Client: I have a 64-residue minibinder against cellulose synthase from Gammaproteobacteria, possibly just one domain of it. How does the starting design sit?

Target: MSNSFGSHLAYFSEQQCGRQWRAFLGALAEELAEQMSDDEIQSFMYVLGRRMGESVQPAEASTLEEMEAAANAIWADWNWGLVRFKDVQTSLEIIHDCAPFRAAFGAAGISWSGALLEGIYSRWFEAFGAGDDLVLRQIEIEEGEVDSYRYRLAHRSLFG

Starting design: MKKQYEILSREERYKGAKEFLEKYLEKHGELDEKYVKKRAKFALLMGVYDEEDAKFLLEEFKKR

Folding the sequences together gives this model.
Amino acid sequence: MSNSFGSHLAYFSEQQCGRQWRAFLGALAEELAEQMSDDEIQSFMYVLGRRMGESVQPAEASTLEEMEAAANAIWADWNWGLVRFKDVQTSLEIIHDCAPFRAAFGAAGISWSGALLEGIYSRWFEAFGAGDDLVLRQIEIEEGEVDSYRYRLAHRSLFG
Amino acid sequence: MKKQYEILSREERYKGAKEFLEKYLEKHGELDEKYVKKRAKFALLMGVYDEEDAKFLLEEFKKR
């Protein structure tokens, strides 16, 4: 069985950070790791993500399929990969593939770059109508996934 | 999706709906009917509200 789409996605994800920014973003990630704990960087990236999500918002949408398409229109424009919204039992899973963060931030960013998307998606779902009772949190990716980020949107009572 | 309203009591959901309106008003200085309708629709979609909860939110909005 050919795995050409999977290998193409991995290749494209690694190529998504433009050369003019790569050295700067790599140095930024290393300096952040030098100056701040992982928790502090995660908090900072979350706030940054919320700012980005506020400044660029998806088109109006009423269904999950429309919301997914609206988000993917922005991701295609930014070259930041693609997203799927998966309805699972008590929650919505947000699966973001081919994000350029490893190419941009290097190894230093692995533990915290997902907080950036957490902030963006949190802000976008607020725009779609989520209240404070719905919480978006990053969750574990499946073993072997690269440049993929997963989040769960659910009522806060389900996170304990 | 399993319905979240089966986990919370009607009282808790109504309290949450009122809190949503109060927090929105506190943060923004005024209520936005378009957004409150989006909230009702999204909460129904996510299974946080049943139809009576959504109606309650909209009726509480109209009182303010």
């Amino acid at each position: 069985m050919s795995n050409s789409f999977g290998s193409h996605l991995a290749y494209f994800s690694e190529q998504q950070c433009g050369r003019q920014w790569r050295a700067f973003l790599g140095a930024l990630a290393e300096e952040l790791a030098e100056q701040m704990s992982d928790d502090e960087i995660q908090s900072f990236m979350y706030v940054l993500g919320r700012r980005m999500g506020e400044s660029v918002q998806p088109a109006e949408a009423s269904t999950l399929e429309e919301m997914e398409a609206a988000a993917n229109a922005i991701w295609a424009d930014w070259n930041w990969g693609l997203v799927r919204f998966k309805d699972v039992q008590t929650s919505l899973e947000i699966i973001h593939d081919c994000a350029p963060f490893r190419a941009a931030f290097g190894a230093a960013g692995i533990s915290w770059s997902g907080a950036l998307l957490e902030g963006i998606y949190s802000r976008w779902f607020e725009a779609f109508g989520a209240g404070d009772d719905l919480v978006l949190r990053q969750i574990e990716i499946e073993e072997g996934e690269v440049d993929s980020y997963r989040y769960r949107l659910a009522h806060r009572s389900l996170f304990g | 999706m399993k319905k979240q309203y089966e986990i919370l009591s009607r009282e808790e959901r109504y309290k949450g709906a009122k809190e949503f309106l109060e927090k929105y008003l506190e943060k923004h200085g005024e209520l936005d009917e378009k957004y409150v309708k989006k909230r009702a629709k999204f909460a129904l979609l996510m299974g946080v509200y049943d139809e009576e909860d959504a109606k309650f939110l909209l009726e509480e909005f109209k009182k303010r």

Consultant: All structures and outcomes here come from computation rather than measurement. The binder's second helix lays Phe42, Leu45 and Met46 on a largely hydrophobic patch that includes the target's Leu64, Met67, Leu92, Phe125 and Leu153. Around it, the binder's Lys23, Lys38 and Arg39 pair with the target's Asp132, Glu60 and Asp133, respectively. The binder's N-terminal loop runs past the target's Gln89, Thr90 and His155.

Client: What does swapping the binder's arginine 39 to lysine do?

Consultant: Predicted binding is essentially unchanged. Either side chain offers a positive charge from the second helix and forms a salt bridge with the target's Asp133. The starting design remains the current lead.

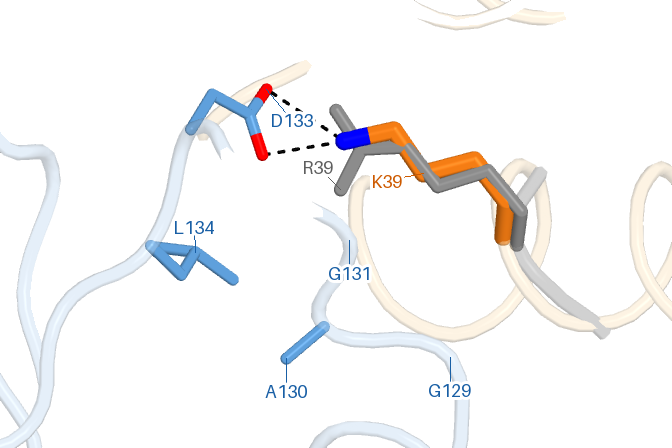
Arginine 39 to lysine near the target's Asp133, with the old side chain gray, the new one orange and target residues blue. In every panel, a dashed line is a polar contact in that particular model; the text goes by what most predictions agree on, which may be fewer bonds.

Client: And lysine 3 to arginine, in the N-terminal loop?

Consultant: The variant is about level by the score. Lysine has no lasting contact, whereas arginine bridges to the target's Asp87 and rests against its Gln89. Those additions bring no clear predicted benefit, so the swap is not kept.

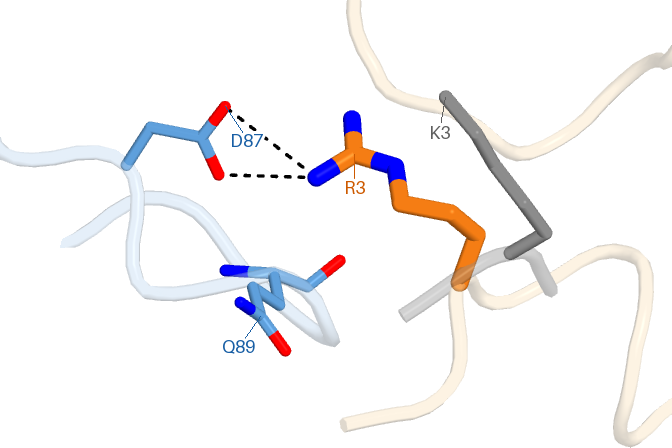
Lysine 3 to arginine, with the target's Asp87 and Gln89.

Client: What about lysine 23 to asparagine, on the first helix?

Consultant: Predicted binding is improved, making this the current lead. A salt bridge to the target's Asp132 becomes a hydrogen bond from a short, neutral amide. The binder's Lys38 also gains a hydrogen bond to the target's Ala127 backbone, and its Arg39 meets the target's Gly131. Perhaps the shorter side chain lets the neighboring helix settle better.

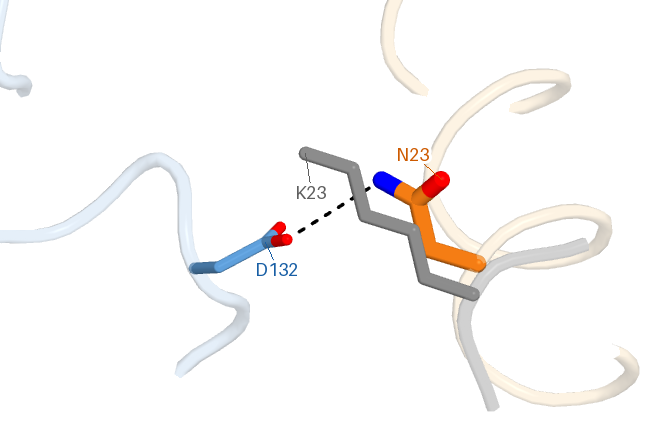
Lysine 23 to asparagine, with the target's Asp132.

Client: How does leucine 45 to isoleucine fare, on the second helix?

Consultant: Expected affinity stays about the same. Both hydrophobic side chains lie against the target's Leu64, which appears to tolerate the different branching. The contacts just gained by the binder's Lys38 and Arg39 disappear, and the current lead keeps leucine.

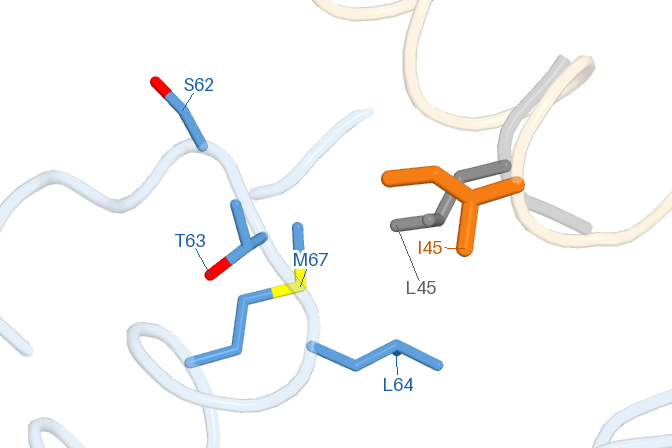
Leucine 45 to isoleucine, with the target's Ser62, Thr63, Leu64 and Met67.

Client: Suppose that helix takes arginine 39 to glutamine and phenylalanine 42 to histidine together?

Consultant: The pair is computed to be strongly unfavorable and is dropped. The variant has no reliable placement, so its contacts are unknown. Glutamine lacks the charge that pairs with the target's Asp133, while histidine brings a polar ring to a site lined by the target's Met67, Phe125 and Leu134. Either could be responsible.

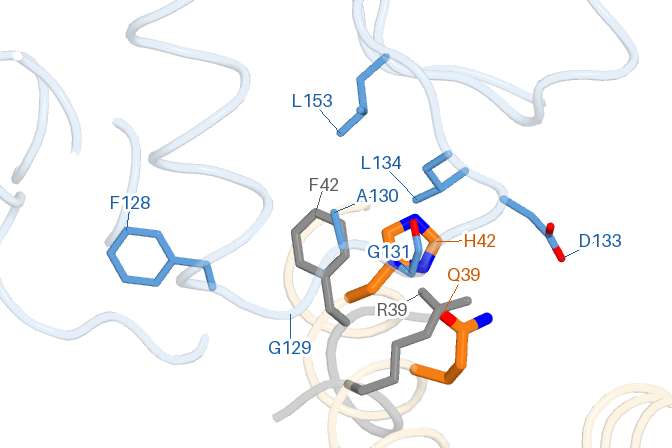
Arginine 39 to glutamine and phenylalanine 42 to histidine, with target residues including Phe128, Asp133 and Leu134.

Client: What of methionine 1 to asparagine with lysine 41 to serine?

Consultant: Predicted binding is reduced, so neither is kept. At the binder's tip, Met1 rests on the target's Gln89, and on the second helix, Lys41 grazes the target's Ser62. Neither replacement holds a contact. Shorter side chains may simply fall out of reach, though their separate effects are unknown.

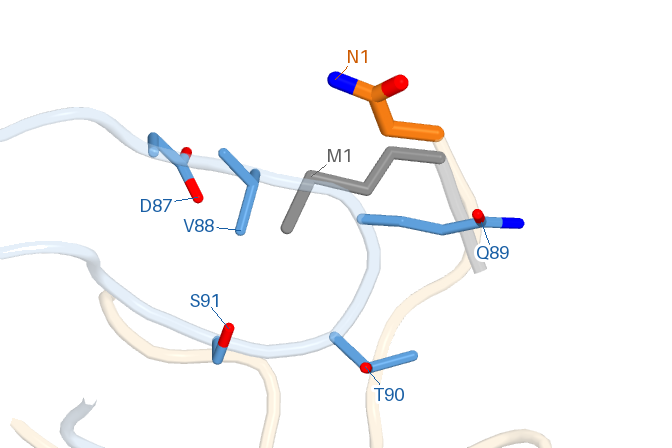
Methionine 1 to asparagine, with the target's Asp87 through Ser91.

Client: And lysine 41 to leucine with methionine 46 to valine, both on the second helix?

Consultant: This variant is far inferior by the score and is set aside, with no dependable binding arrangement. Valine may be too short to replace methionine against the target's Leu92 and Leu153. Leucine also removes a charge near the target's Ser62, so the loss cannot be assigned to one swap.

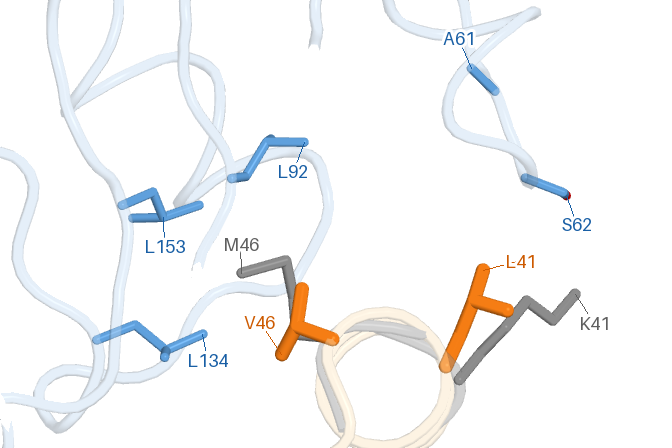
Lysine 41 to leucine and methionine 46 to valine, laid onto the earlier design's pose, with the target's Ser62, Leu92 and Leu153.

Client: What happens with phenylalanine 42 to tyrosine?

Consultant: That is expected to reduce affinity sharply, so phenylalanine stays. Its ring nestles among the target's Met67, Phe125, Phe128, Leu134 and Leu153, while the tyrosine variant cannot be placed with confidence. The added hydroxyl probably finds neither room nor a hydrogen-bonding partner in this greasy pocket.

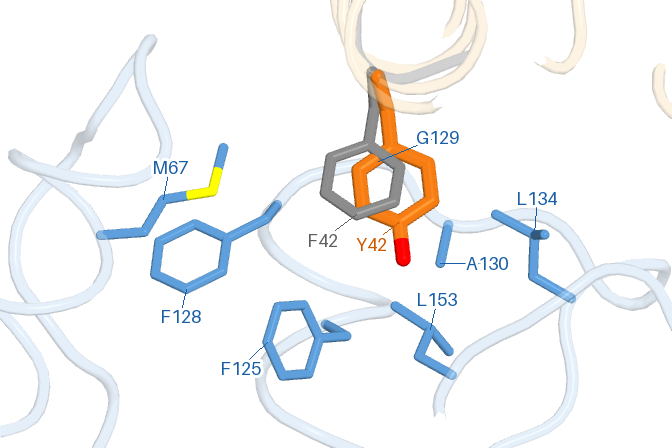
Phenylalanine 42 to tyrosine, laid onto the earlier design's pose, with target residues including Met67, Phe125 and Leu153.

Client: How about arginine 39 to lysine again, now with the binder's Asn23 present?

Consultant: This time it is computed to be favorable and joins the current lead. Lysine preserves the salt bridge to the target's Asp133, and a contact with its Gly131 gives way to a hydrogen bond to its Ala130 backbone. The binder's Tyr35 shifts a backbone hydrogen bond from the target's Ala130 to Gly131. Since the same swap was neutral earlier, its value seems to depend on its surroundings.

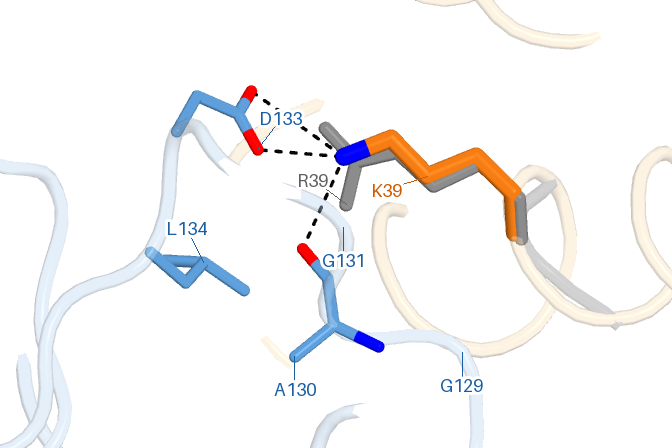
Arginine 39 to lysine, with the target's Ala130, Gly131 and Asp133.

Client: What about glutamine 4 to isoleucine with lysine 38 to tyrosine?

Consultant: Predicted binding is greatly reduced, and both are discarded. In the current lead, loop residue Gln4 hydrogen-bonds to the target's Thr90 backbone, while Lys38 on the second helix engages the target's Glu60 and Ala127. The variant yields no trustworthy complex. Losing the amide, the charge or both could explain that.

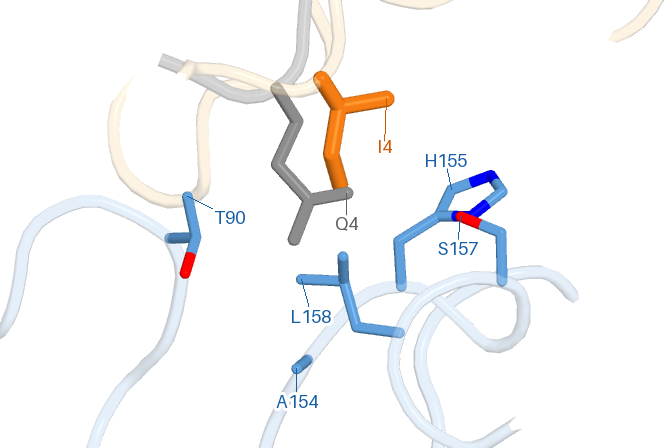
Glutamine 4 to isoleucine, with target residues including Thr90, His155 and Leu158.

Client: And tyrosine 35 to lysine with lysine 38 to histidine, on the second helix?

Consultant: By the score, the variant is much inferior, and its position on the target is uncertain. The binder's Tyr35 normally lies against the target's Glu126 and Gly129 and hydrogen-bonds to nearby backbone. Lysine lacks that flat ring, and mostly neutral histidine is a poor partner for the target's Glu60. Either might matter, and neither is kept.

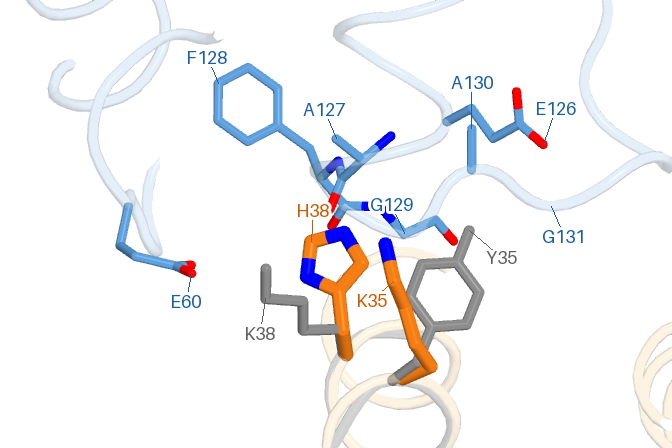
Tyrosine 35 to lysine and lysine 38 to histidine, laid onto the earlier design's pose, with the target's Glu60 and Glu126 through Gly131.

Client: What does methionine 46 to phenylalanine do?

Consultant: It is computed to be highly unfavorable, so methionine stays. That flexible side chain fits among the target's Leu92, Leu134 and Leu153, whereas the variant finds no convincing fit. Phenylalanine is hydrophobic too, which suggests that shape matters here and a rigid ring is too bulky.

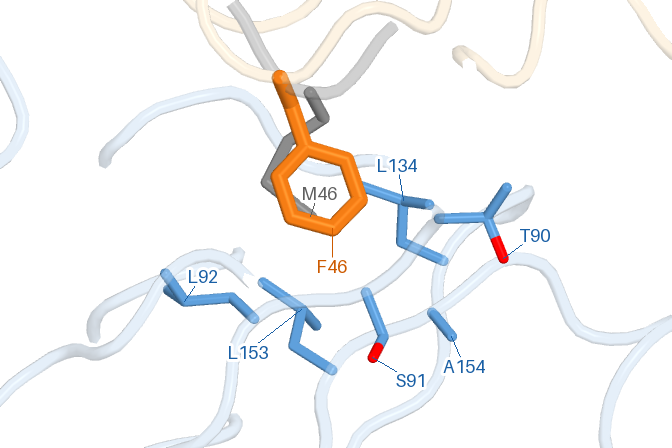
Methionine 46 to phenylalanine, with target residues including Leu92, Leu134 and Leu153.

Client: And leucine 45 to methionine?

Consultant: Predicted binding hardly moves, and the current lead stands. Methionine still touches the target's Leu64 and trades its Thr63 for Met67. As with isoleucine, this spot seems to accept different hydrophobic side chains of similar size.

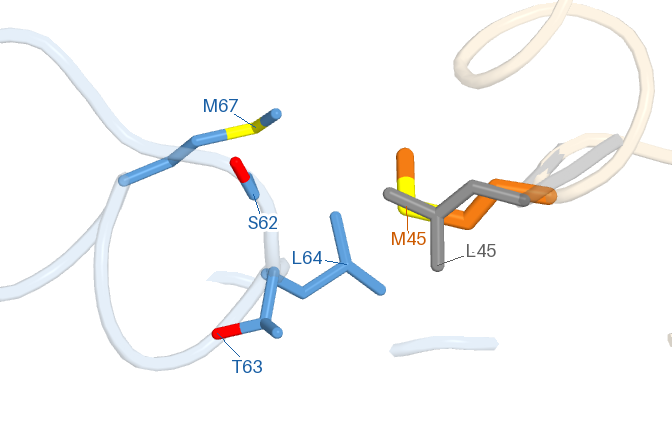
Leucine 45 to methionine, with the target's Thr63, Leu64 and Met67.

Client: How does asparagine 23 to histidine compare?

Consultant: The two are roughly tied by the score, so asparagine remains. Histidine also hydrogen-bonds to the target's Asp132 and leans against it, and the binder's Glu19 gains a salt bridge to the target's Arg156. Either compact hydrogen-bond donor appears to serve.

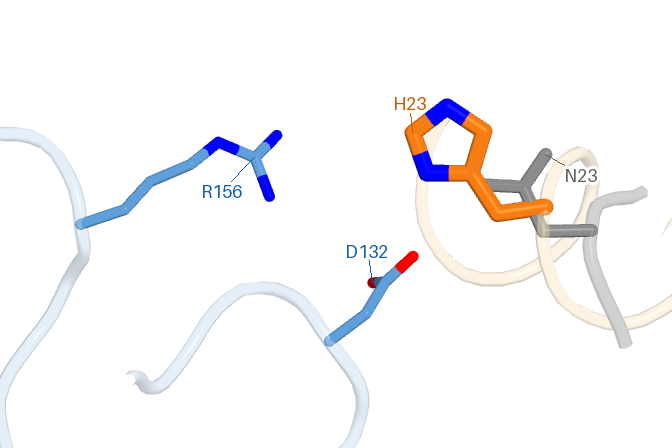
Asparagine 23 to histidine, with the target's Asp132 and Arg156.

Client: What about leucine 8 to isoleucine, in the N-terminal loop?

Consultant: This is expected to enhance affinity, and the variant becomes the current lead. Leucine touches the target's His155, while isoleucine reaches its Leu158 too, suggesting a better hydrophobic fit. The binder's Glu19 also pairs with the target's Arg156, but that bridge appeared in the previous variant without a predicted gain.

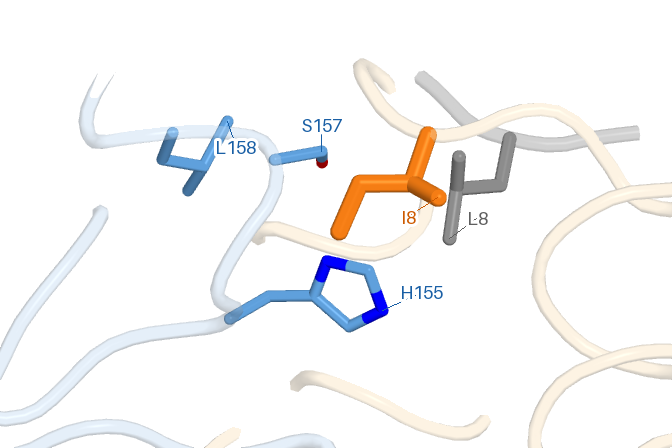
Leucine 8 to isoleucine, with the target's His155, Ser157 and Leu158.

Client: And lysine 3 to arginine with glutamine 4 to threonine, in the same loop?

Consultant: Predicted binding is improved, and both are carried forward. Where lysine only brushes the target's Gln89, arginine hydrogen-bonds to its side chain and backbone and bridges to the target's Asp87. Threonine keeps the hydrogen bond to the target's Thr90 backbone but gives up the one to its His155, resting against that residue instead. Arginine alone was neutral in the starting design, so the swaps may cooperate, but neither can take sole credit.

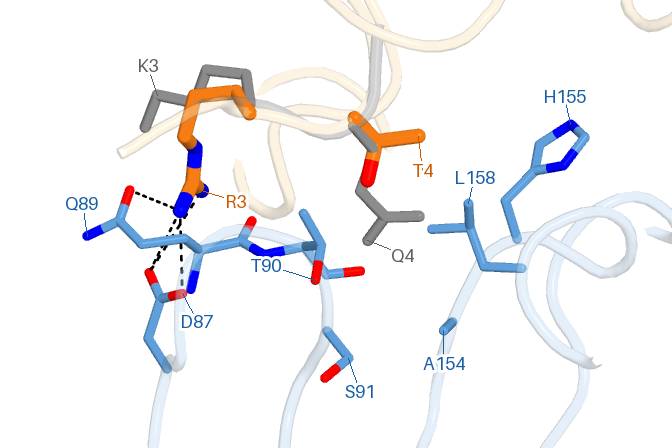
Lysine 3 to arginine and glutamine 4 to threonine, with target residues including Asp87, Gln89, Thr90 and His155.

Client: Where does that leave the design?

Consultant: That variant is the best overall, far superior to the start by the score, with a confidently modelled interface. It carries Arg3, Thr4, Ile8, Asn23 and Lys39.

Final design: MKRTYEIISREERYKGAKEFLENYLEKHGELDEKYVKKKAKFALLMGVYDEEDAKFLLEEFKKR

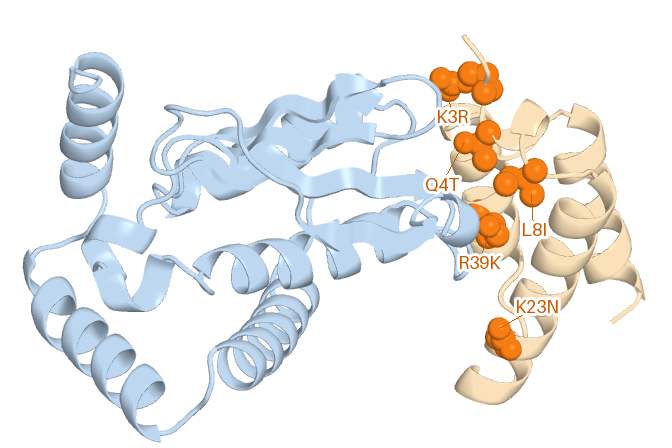
The final complex, with the target pale blue, the binder pale orange and side chains that differ from the start as orange spheres.

Client: So what does this target want from a binder?

Consultant: The predictions favor a closely fitted hydrophobic center on the binder's second helix: phenylalanine at 42, flexible methionine at 46, and leucine, isoleucine or methionine at 45. Around it, they favor lysine at 39 for the target's Asp133 and a compact hydrogen-bond donor at 23 for its Asp132. In the binder's loop, they favor isoleucine at 8 and arginine at 3 combined with threonine at 4, engaging the target's Asp87, Gln89, Thr90 and His155.

They also support keeping the binder's Tyr35 and Lys38, though that evidence comes only from paired swaps. The clearest things to avoid are an added hydroxyl at binder position 42 and a bulky ring at 46, each enough alone for a large loss in predicted binding.